On a mixed surface, a binder has to do several things at once. CyaY, an iron-sulfur cluster assembly protein from Myxococcota, offers a nonpolar patch with a tryptophan in it. Basic, acidic and histidine side chains surround that patch. A loop that suits the greasy center may suit the charged rim poorly, so each replacement tests a local balance.

Both the structures and the binding outcomes here are computed by a model, not measured in a laboratory.

Target, CyaY: MERGRFAKLSSKALEHIDDWLGDLEHEDLDVDLAGDVLTLSFSDGGRFIINAHSAAGQIWMAANKDAWHFDYDEATDRWVASKNGDELMATVARTVGARLGQTITP

Starting antibody, heavy chain (HC) and light chain (LC): VH: QVQLVQSGSELKKPGASVKVSCKASGYTSILAIMNWVRQAPGQGLEWMGWIDVDEGEPTYAQGFTGRFVFSLDTSVSTAYLQISSLKAEDTAVYYCAREDIGIIYPSGDDPYSIVWGQGTTVTVSS VL: DIQMTQSPSTLSASVGDRVTITCRASQSVLSELAWYQQKPGKAPKLLIYKASNLQSGVPSRFSGSGSGTEFTLTISSLQPDDFATYYCQQLVSKYYTFGQGTKLEIK

Structure prediction before any mutation:
């Protein structure tokens, strides 16, 4: 993927997640987007990281003990992890929801 | 603190092989890249490529797609650079550099870091 | 590949001087640029990441600026410990590249 197109698509995805999780206004979750790094901070001191890695052309995510490397799928307009097929938005919903003890949807 | 400790200096003849090790410790991030960088005597830094620490996928710079192999042994937190069919022009210091992208507990004011190993001198002479 | 060109290649300066080193990229690297310091016989040390962020533990006399294709490393008041070689590196593309280096020498 061309570098400028990756930057545009990945920025859109991170901004969307930032808006979505910020709108929850959950007392145990702080969401901070700084440049290409989205940090999810939980009240127990834990953090999840989601960032746009331009050299790899991927969105990278770390949550708990797991990591994902998401590629953009042109056909479906989604970000999909090559290692297991996990989709970015569903993965964020699942991992954050599990951490907060509630179901959240994109 | 992230630390990288490389294997000791090597003296080799042309045509031999060498395997440089780089053991990582003190990291808490699972999102990392191990870079390999060459510095010939009196020369600048030359990026050789990287290997994804989680998935083990290497990327090689142009000019390093043949005799140079990056690998990992995650059981001992060690990355390797193997150079086959050594030439005199391979004489250099070889560095590993770990690029961490994740959060490091309980530390660290920097969400991003690059830490270097001490270097391994490989000398190829007849 | 993205070519990184540093200027000057060698710089002579005195303690207390303000020093500026420039790095130019052949195409935009956005802000994905690092600055390193290297002393003889030692590994490079990260000074600045993402163009302008000072690494923890690096003296505040070091600063970085720029975006796109032109970047500057500034040392506001040169100290004896600052005589070294400095490198820029782009980290935006699949293939990272270093500048050729700037040797900072005592005048």
């Amino acid at each position: 993927m061309e570098r400028g197109r990756f930057a545009k698509l990945s920025s859109k995805a991170l901004e969307h997640i930032d808006d979505w999780l910020g709108d929850l206004e959950h007392e145990d979750l702080d969401v901070d987007l700084a440049g290409d790094v989205l940090t999810l901070s939980f009240s127990d001191g834990g953090r999840f990281i989601i960032n746009a890695h331009s050299a790899a052309g991927q969105i990278w995510m770390a949550a708990n003990k797991d990591a994902w490397h998401f590629d953009y799928d042109e056909a479906t307009d989604r970000w999909v992890a090559s290692k297991n097929g996990d989709e970015l938005m569903a993965t964020v919903a699942r991992t954050v929801g599990a951490r907060l003890g509630q179901t959240i949807t994109p | 603190q992230v630390q990288l400790v490389q294997s000791g200096s090597e003296l080799k003849k042309p045509g031999a092989s060498v395997k440089v090790s780089c053991k990582a410790s003190g990291y808490t991030s699972i999102l990392a890249i191990m870079n390999w960088v060459r510095q010939a005597p009196g020369q600048g830094l030359e990026w050789m490529g990287w290997i994804d620490v989680d998935e083990g996928e290497p990327t090689y710079a142009q000019g390093f797609t043949g005799r140079f192999v990056f690998s990992l042994d995650t059981s001992v937190s060690t990355a390797y650079l193997q150079i086959s069919s050594l030439k005199a022009e391979d004489t250099a210091v070889y560095y590993c550099a770990r690029e961490d992208i994740g959060i490091i507990y309980p530390s660290g004011d920097d969400p991003y870091s690059i830490v270097w190993g001490q270097g391994t001198t490989v000398t190829v002479s007849s | 590949d993205i070519q990184m060109t540093q200027s000057p290649s060698t710089l002579s300066a005195s303690v207390g001087d303000r020093v500026t080193i420039t790095c130019r990229a052949s195409q935009s690297v956005l802000s994905e640029l690092a600055w390193y310091q290297q002393k003889p016989g030692k590994a490079p040390k990260l000074l600045i990441y993402k163009a302008s962020n000072l690494q923890s533990g690096v003296p505040s006399r070091f600063s970085g600026s720029g975006s796109g294709t032109e970047f500057t490393l500034t040392i506001s008041s040169l100290q004896p410990d600052d005589f070294a070689t400095y490198y820029c590196q782009q980290l935006v593309s699949k293939y990272y590249t270093f500048g050729q280096g700037t040797k900072l020498e005592i005048k």

Residues are numbered sequentially along each chain.

## Round 1: HC 30, HC 53, LC 94

What happens when HC isoleucine 30 to alanine, HC valine 53 to proline and LC lysine 94 to asparagine are combined? In CDR-H1, Ile30 packs against target Ala62, Asp66 and Ala67. Val53 has no lasting contact, and Lys94 only grazes target Ala55.

Prediction: binding is much weaker, and the starting design remains the current lead. The model finds no reliable placement for the variant. Alanine offers less nonpolar surface than isoleucine, which may contribute.

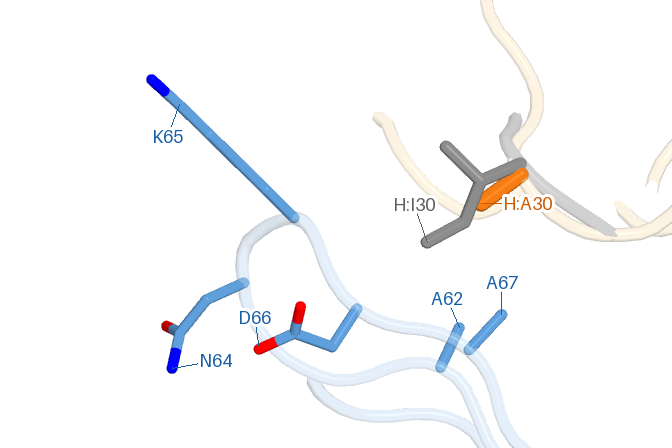
Close-up of HC isoleucine 30 (gray) to alanine (orange), with target Ala62, Asn64, Lys65, Asp66 and Ala67 in blue. Only one of the repeated predictions is pictured each time, with dashes for its possible hydrogen bonds; the text follows the consensus of the predictions, so the two can differ.

## Round 2: HC 33, LC 91, LC 96

Can this site use more aromatic bulk? HC isoleucine 33 to phenylalanine joins LC leucine 91 to valine and LC tyrosine 96 to tryptophan. Ile33, in CDR-H1, packs on target His53 and Trp60. In CDR-L3, Tyr96 rests on target Ala55, which Leu91 just reaches.

Prediction: the set is computed to be very unfavorable, so the current lead stands. No trustworthy pose emerges to show new contacts. The larger side chains at HC 33 and LC 96 may be hard to fit, though neither is tested alone.

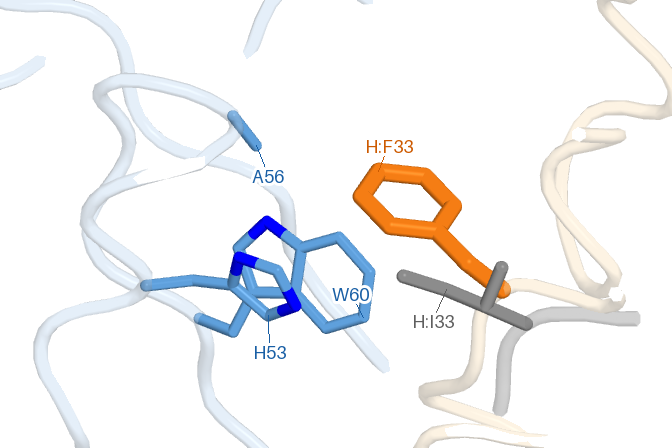
Close-up of HC isoleucine 33 to phenylalanine, with target His53, Ala56 and Trp60.

## Round 3: HC 30, HC 52, HC 55

Does target His69 need acidic partners? HC aspartate 52 to asparagine and HC glutamate 55 to phenylalanine alter two CDR-H2 residues that each hydrogen-bond to His69 and pack on it. HC isoleucine 30 to tyrosine changes the neighbor of Ala62, Asp66 and Ala67.

Prediction: the modelled interaction gets much weaker, and the current lead is kept. The new contacts can't be read with confidence. Losing two negative charges beside a histidine is a plausible factor.

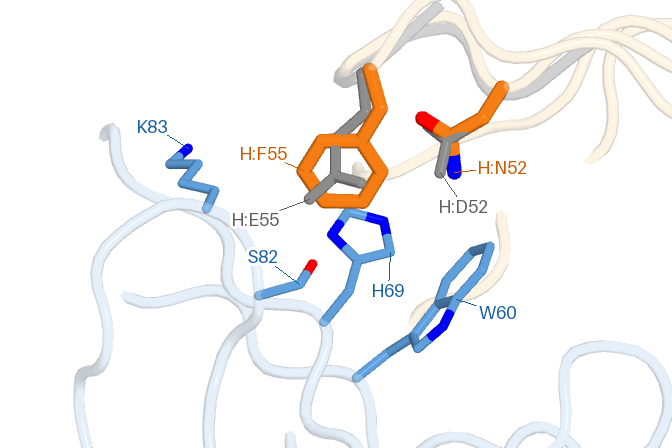
Close-up of HC glutamate 55 to phenylalanine and HC aspartate 52 to asparagine, laid onto the earlier design's pose, with target Trp60, His69, Ser82 and Lys83.

## Round 4: HC 54, HC 111

What if an acid becomes a ring and a proline becomes a flexible nonpolar chain? The replacements are HC aspartate 54 to histidine, in CDR-H2, and HC proline 111 to leucine, in CDR-H3. Asp54 packs on target His69, while Pro111 makes no steady contact.

Prediction: binding is much stronger, and this pair becomes the current lead. His54 now packs on Ala67 and Leu111 on Val37, while LC Lys94 gains a backbone-to-backbone hydrogen bond with Ala55. Leucine against valine is a good nonpolar match and may help, but the pair can't be separated.

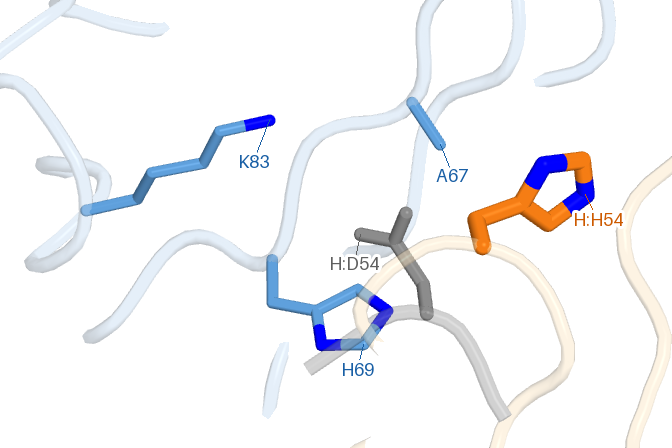
Close-up of HC aspartate 54 to histidine, with target Ala67, His69 and Lys83.

## Round 5: HC 33, HC 50, LC 93

How does the tryptophan side of the site take a polar ring? HC isoleucine 33 to histidine is combined with HC tryptophan 50 to valine and LC serine 93 to threonine. Ile33 packs on His53 and Trp60. Trp50 has no steady contact, and Ser93 skims Arg3 and Ala55.

Prediction: the trio is computed to be highly unfavorable, leaving the current lead unchanged. Its pose is too uncertain to interpret. Histidine is more polar than isoleucine, a possible drawback beside Trp60.

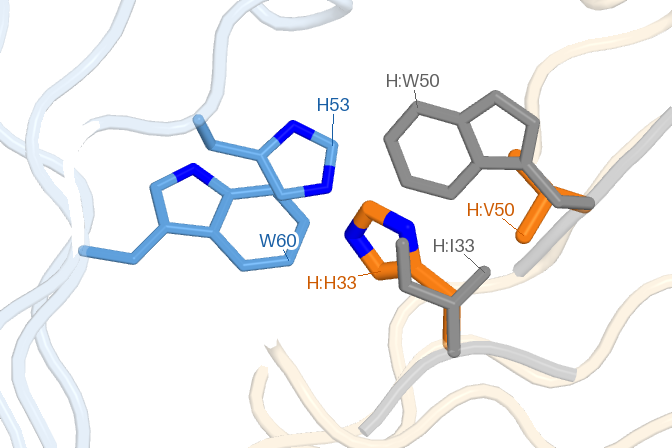
Close-up of HC isoleucine 33 to histidine and HC tryptophan 50 to valine, laid onto the earlier design's pose, with target His53 and Trp60.

## Round 6: HC 102, LC 93

Is there room for a charge at the tip of CDR-H3? HC glycine 102 to aspartate is made with LC serine 93 to alanine. Gly102 lightly touches target Val37 and Ile49; Ser93 sits at the edge of Arg3 and Ala55.

Prediction: the modelled interaction gets far weaker, and the current lead carries on. No dependable contacts replace the old ones. An acid facing two nonpolar residues is a likely mismatch, although the serine change also plays an unknown part.

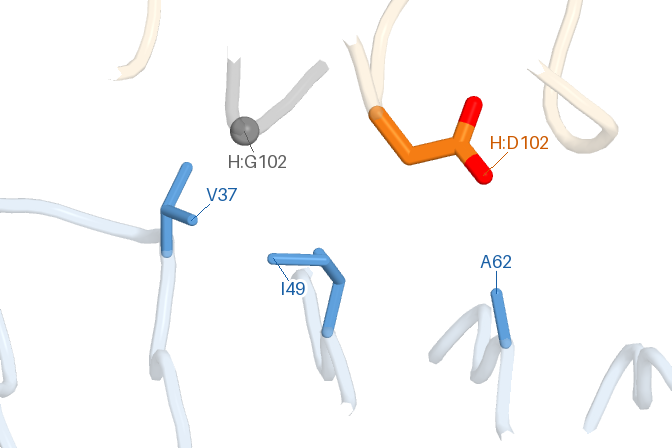
Close-up of HC glycine 102 to aspartate, with target Val37, Ile49 and Ala62.

## Round 7: HC 103, HC 104, LC 96

Can smaller or more polar side chains serve here? HC isoleucine 103 to asparagine and HC isoleucine 104 to valine change CDR-H3, while LC tyrosine 96 to leucine changes CDR-L3. Ile103 lacks a steady contact, Ile104 packs on target Arg47, and Tyr96 packs on Ala55.

Prediction: binding is stronger, and all three enter the current lead. Val104 keeps its place on Arg47, Asn103 still touches nothing steadily, and Leu96 only brushes Ala55. LC Val92 loses a backbone hydrogen bond with Ala55, but HC Trp50 now packs on Ala56. That added nonpolar contact may help.

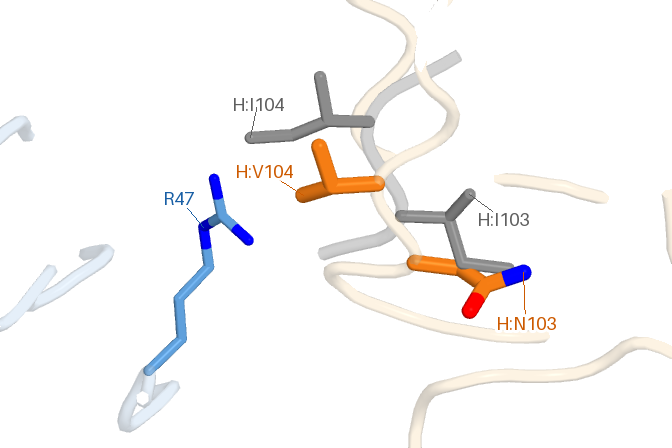
Close-up of HC isoleucine 104 to valine and HC isoleucine 103 to asparagine, with target Arg47.

## Round 8: HC 112, LC 32

Is an acid near another acid a liability? LC glutamate 32 to threonine, in CDR-L1, is paired with HC tyrosine 112 to glutamine. Glu32 lies close to target Asp36, a like charge, yet it hydrogen-bonds to and packs on Ser54. Tyr112 has no steady target contact.

Prediction: this combination is computed to be very unfavorable, so the current lead holds. Neither new residue makes a steady contact, and LC Lys94 loses its backbone bond with Ala55. Losing the polar link to Ser54 may cost more than easing the repulsion gains.

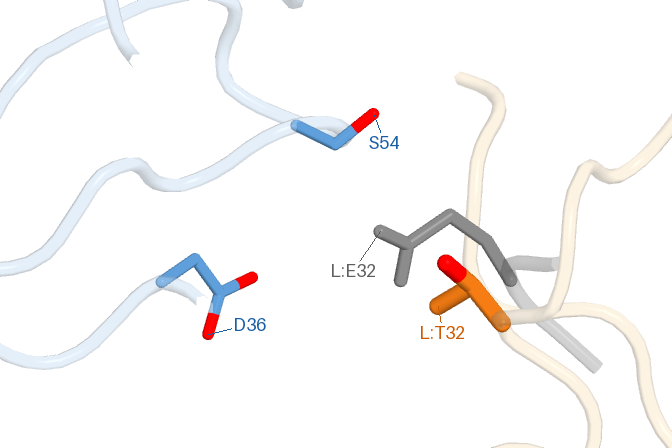
Close-up of LC glutamate 32 to threonine, with target Asp36 and Ser54.

## Round 9: HC 30, HC 54, HC 105, LC 94

Would two new acids suit the heavy chain? HC histidine 54 to aspartate and HC tyrosine 105 to aspartate accompany HC isoleucine 30 to leucine and LC lysine 94 to valine. Ile30 packs on Ala62 and Asp66, and His54 on Ala67. Tyr105 is without steady contact; Lys94 has a backbone bond with Ala55.

Prediction: binding is much weaker, and the current lead survives intact. With no reliable pose, the contacts don't explain which replacement matters.

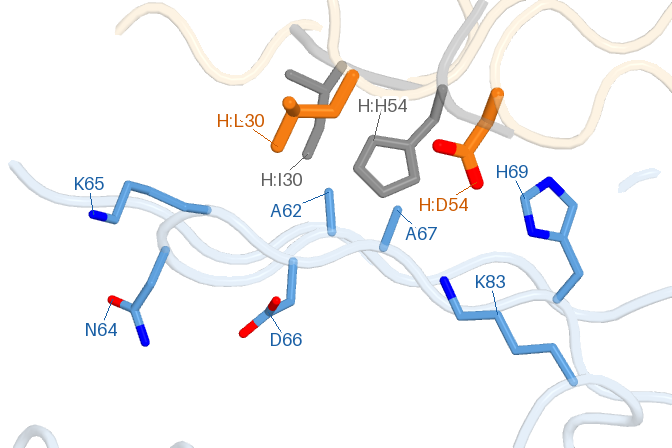
Close-up of HC isoleucine 30 to leucine and HC histidine 54 to aspartate, with target Ala62, Asn64, Lys65, Asp66, Ala67, His69 and Lys83.

## Round 10: HC 52, HC 54

Can CDR-H2 trade an acid for a small nonpolar residue? HC aspartate 52 to alanine comes with HC histidine 54 to tyrosine. Asp52 packs on His69, and His54 packs on Ala67.

Prediction: the modelled interaction gets much weaker; the current lead is retained. Tyr54 still packs on Ala67, but Ala52 shifts to Trp60. HC Glu55 loses both its hydrogen bond and packing with His69, and LC Glu32 leaves Ser54. Removing the acid at 52 plausibly harms the His69 contacts.

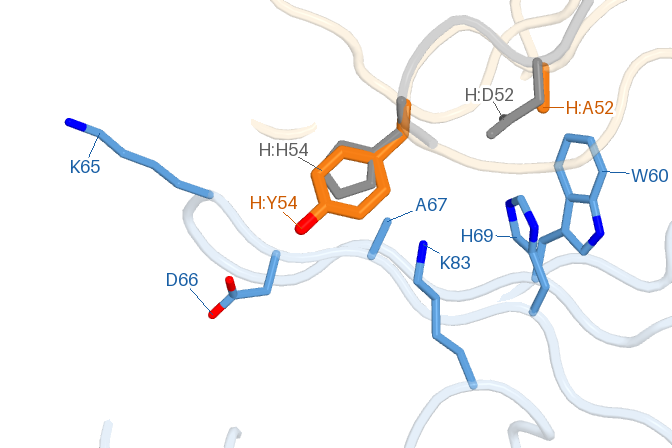
Close-up of HC histidine 54 to tyrosine and HC aspartate 52 to alanine, with target Trp60, Lys65, Asp66, Ala67, His69 and Lys83.

## Round 11: LC 30, LC 91, LC 93, LC 96

How much reshaping can the light chain take? The set is LC leucine 30 to tyrosine, LC leucine 91 to methionine, LC serine 93 to threonine and LC leucine 96 to glycine. Leu30 packs on Arg3. The other three make only marginal contacts, at Ser54, Arg3 or Ala55.

Prediction: the four together are computed to be strongly unfavorable, and the current lead doesn't change. The placement is unreliable, so the cause stays open.

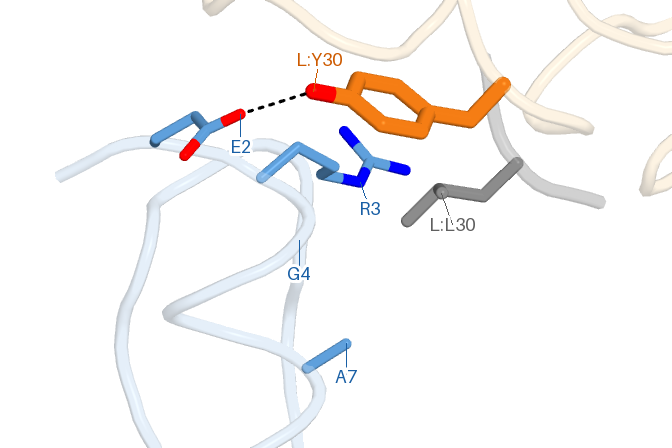
Close-up of LC leucine 30 to tyrosine, with target Glu2, Arg3, Gly4 and Ala7.

## Round 12: HC 103, HC 111, LC 30, LC 92

Does an acid opposite Arg3 pay off? LC leucine 30 to aspartate is joined by LC valine 92 to glycine, HC asparagine 103 to isoleucine and HC leucine 111 to proline. Leu30 and Val92 pack on Arg3, Leu111 packs on Val37, and Asn103 is idle.

Prediction: binding is far weaker, so the current lead stays. Asp30 still packs on Arg3, Gly92 hydrogen-bonds to it through its backbone, and Ile103 reaches Arg47. Pro111 loses Val37, and HC Ile30 loses Asp66. Removing valine's side chain at 92 may add to the cost.

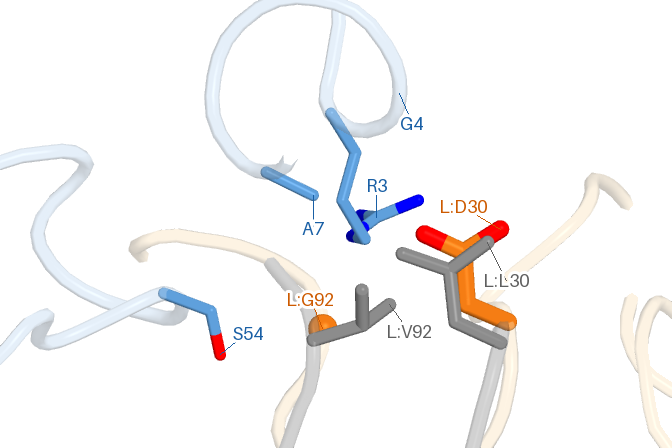
Close-up of LC valine 92 to glycine and LC leucine 30 to aspartate, with target Arg3, Gly4, Ala7 and Ser54.

## Round 13: HC 54, HC 104, HC 111, LC 30

What follows when HC histidine 54 to aspartate, HC valine 104 to isoleucine, HC leucine 111 to proline and LC leucine 30 to aspartate are combined? The outgoing residues pack on Ala67, Arg47, Val37 and Arg3, in that order.

Prediction: the modelled interaction gets much weaker, and the current lead is untouched. Asp54 packs on His69, HC Asp52 hydrogen-bonds there, and Ile104 forms a backbone pair with Arg47. Yet Pro111 and Asp30 lose steady contact, as do HC Leu31 with Ile49, HC Trp50 with Ala56 and LC Glu32 with Ser54. These combined losses may outweigh the gains.

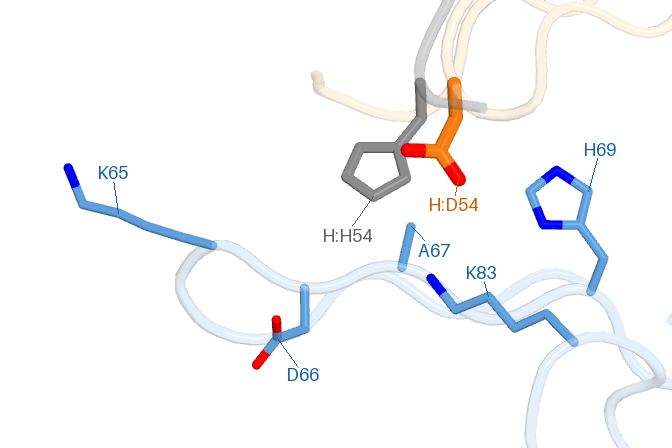
Close-up of HC histidine 54 to aspartate, with target Lys65, Asp66, Ala67, His69 and Lys83.

## Round 14: HC 33, HC 104, HC 105, LC 95

Can CDR-H3 engage the target with more polar residues? HC valine 104 to threonine and HC tyrosine 105 to aspartate join HC isoleucine 33 to valine and LC tyrosine 95 to proline. Ile33 packs on Trp60 and Val104 on Arg47; Tyr105 and Tyr95 have no steady contact.

Prediction: binding is stronger, and the set becomes the current lead. Val33 keeps Trp60. Thr104 packs on Arg47 and Ala62, pairs with Arg47 through its backbone, and uses its side chain to hydrogen-bond to the backbone of Asn64. Asp105 and Asn103 bond to Arg47 through their backbones, and HC Pro106 packs on Gly45 and Gly46. Leu111 loses Val37, and LC Lys94 loses its backbone bond. Threonine's hydroxyl permits a side-chain hydrogen bond that valine can't make, a likely benefit.

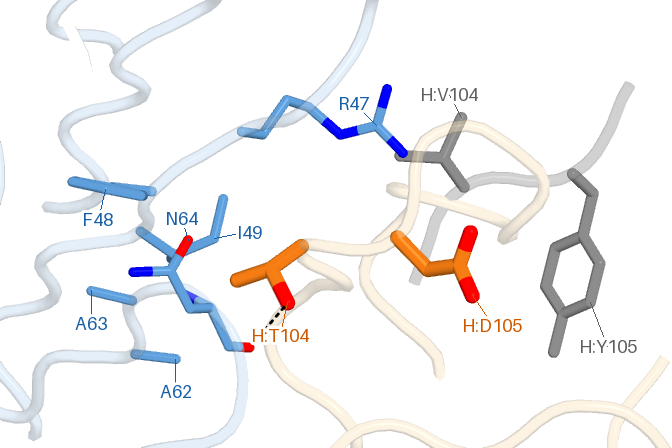
Close-up of HC valine 104 to threonine and HC tyrosine 105 to aspartate, with the old binder laid onto the new pose and target Arg47, Phe48, Ile49, Ala62, Ala63 and Asn64.

## Round 15: HC 52, LC 96

If the charge stays but the side chain lengthens, does His69 notice? HC aspartate 52 to glutamate is tested with LC leucine 96 to glycine. Asp52 hydrogen-bonds to His69; Leu96 barely meets Ala55.

Prediction: the pair is computed to be unfavorable, and the current lead remains. Glu52 packs on His69 without the hydrogen bond, and Gly96 has no steady contact. The longer acid may fit less well, though glycine could share the blame.

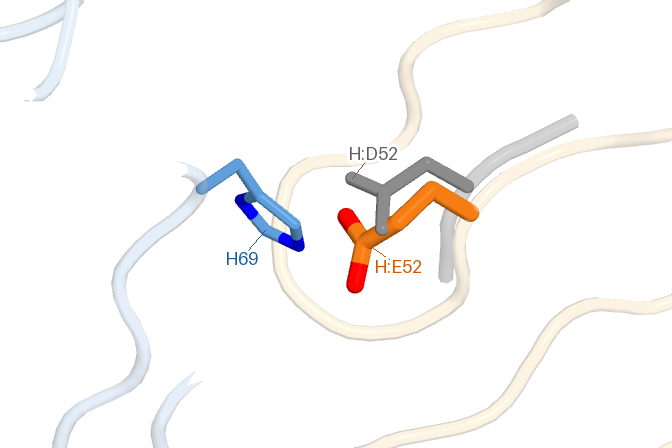
Close-up of HC aspartate 52 to glutamate, with target His69.

## Round 16: HC 31, HC 101, HC 110, LC 50

What if charge and greasiness swap places? HC leucine 31 to arginine and HC isoleucine 101 to arginine meet HC aspartate 110 to tyrosine and LC lysine 50 to leucine. Leu31 packs on Ile49, Trp60, Met61 and Ala62; Ile101 packs on Asn51 and Trp60. Asp110 forms a salt bridge with Arg47, and Lys50 forms one with Asp36.

Prediction: binding is much weaker, and the current lead is kept. No credible pose appears. The likely reason is charge placed on the nonpolar patch while two opposite-charge pairs are removed.

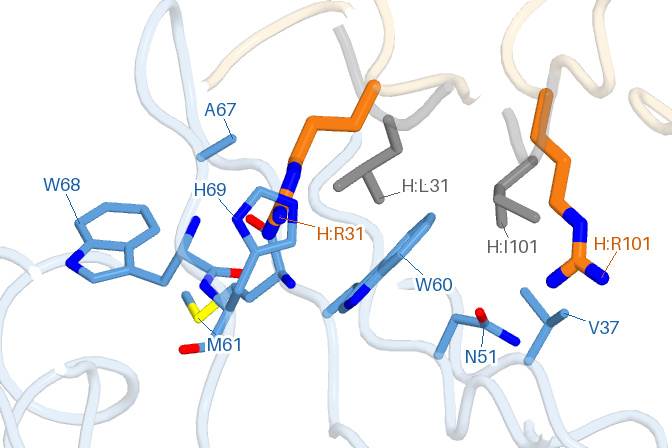
Close-up of HC leucine 31 to arginine and HC isoleucine 101 to arginine, laid onto the earlier design's pose, with target Val37, Asn51, Trp60, Met61, Ala67, Trp68 and His69.

The best design overall is the one from Round 14, with predicted binding much stronger than the start.

Final design: VH: QVQLVQSGSELKKPGASVKVSCKASGYTSILAVMNWVRQAPGQGLEWMGWIDVHEGEPTYAQGFTGRFVFSLDTSVSTAYLQISSLKAEDTAVYYCAREDIGNTDPSGDDLYSIVWGQGTTVTVSS VL: DIQMTQSPSTLSASVGDRVTITCRASQSVLSELAWYQQKPGKAPKLLIYKASNLQSGVPSRFSGSGSGTEFTLTISSLQPDDFATYYCQQLVSKPLTFGQGTKLEIK

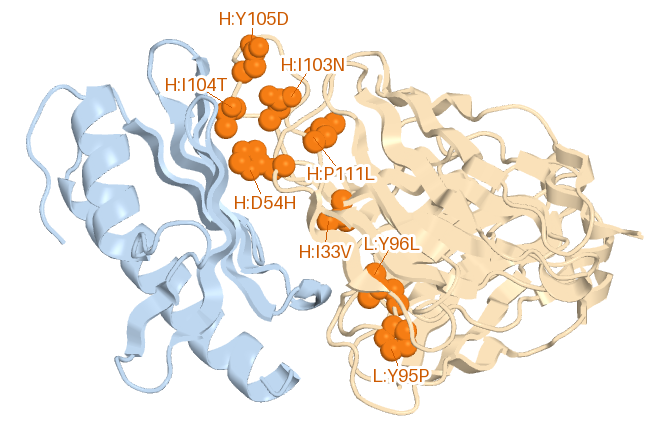
The whole final complex, with the target pale blue, the binder pale orange and the side chains that differ from the start as orange spheres.

## What this target wants from a binder

The predictions favor a nonpolar heavy-chain center: Ile30, Leu31, Val33 and Ile101 around Trp60 and Ala62, with Trp50 nearby. Position 33 tolerates valine, while sets with phenylalanine or histidine there do worse. Every set that changes Ile30 also fares worse.

Around His69, they favor acids at HC 52 and 55; at 52, even glutamate appears in a weaker pair. Histidine at HC 54 is favored over aspartate or tyrosine in the combinations tried, but never tested alone.

For Arg47, Asp110 supplies opposite charge, while Thr104 and nearby backbone groups add hydrogen bonds. Asp105 appears in both a weaker and a stronger set, so its value depends on context or companions. Leu111 arrives with a gain, but its contact with Val37 is later lost without preventing another.

On the light chain, Lys50 suits Asp36, and Val92 offers Arg3 a nonpolar surface. Leucine at LC 96 is compatible with improvement; tryptophan and glycine occur only in weaker sets. Best avoided are charges on the nonpolar patch, loss of the acids facing His69, and loss of the salt bridges. Most replacements were made together, so these remain leads to test singly, not settled rules.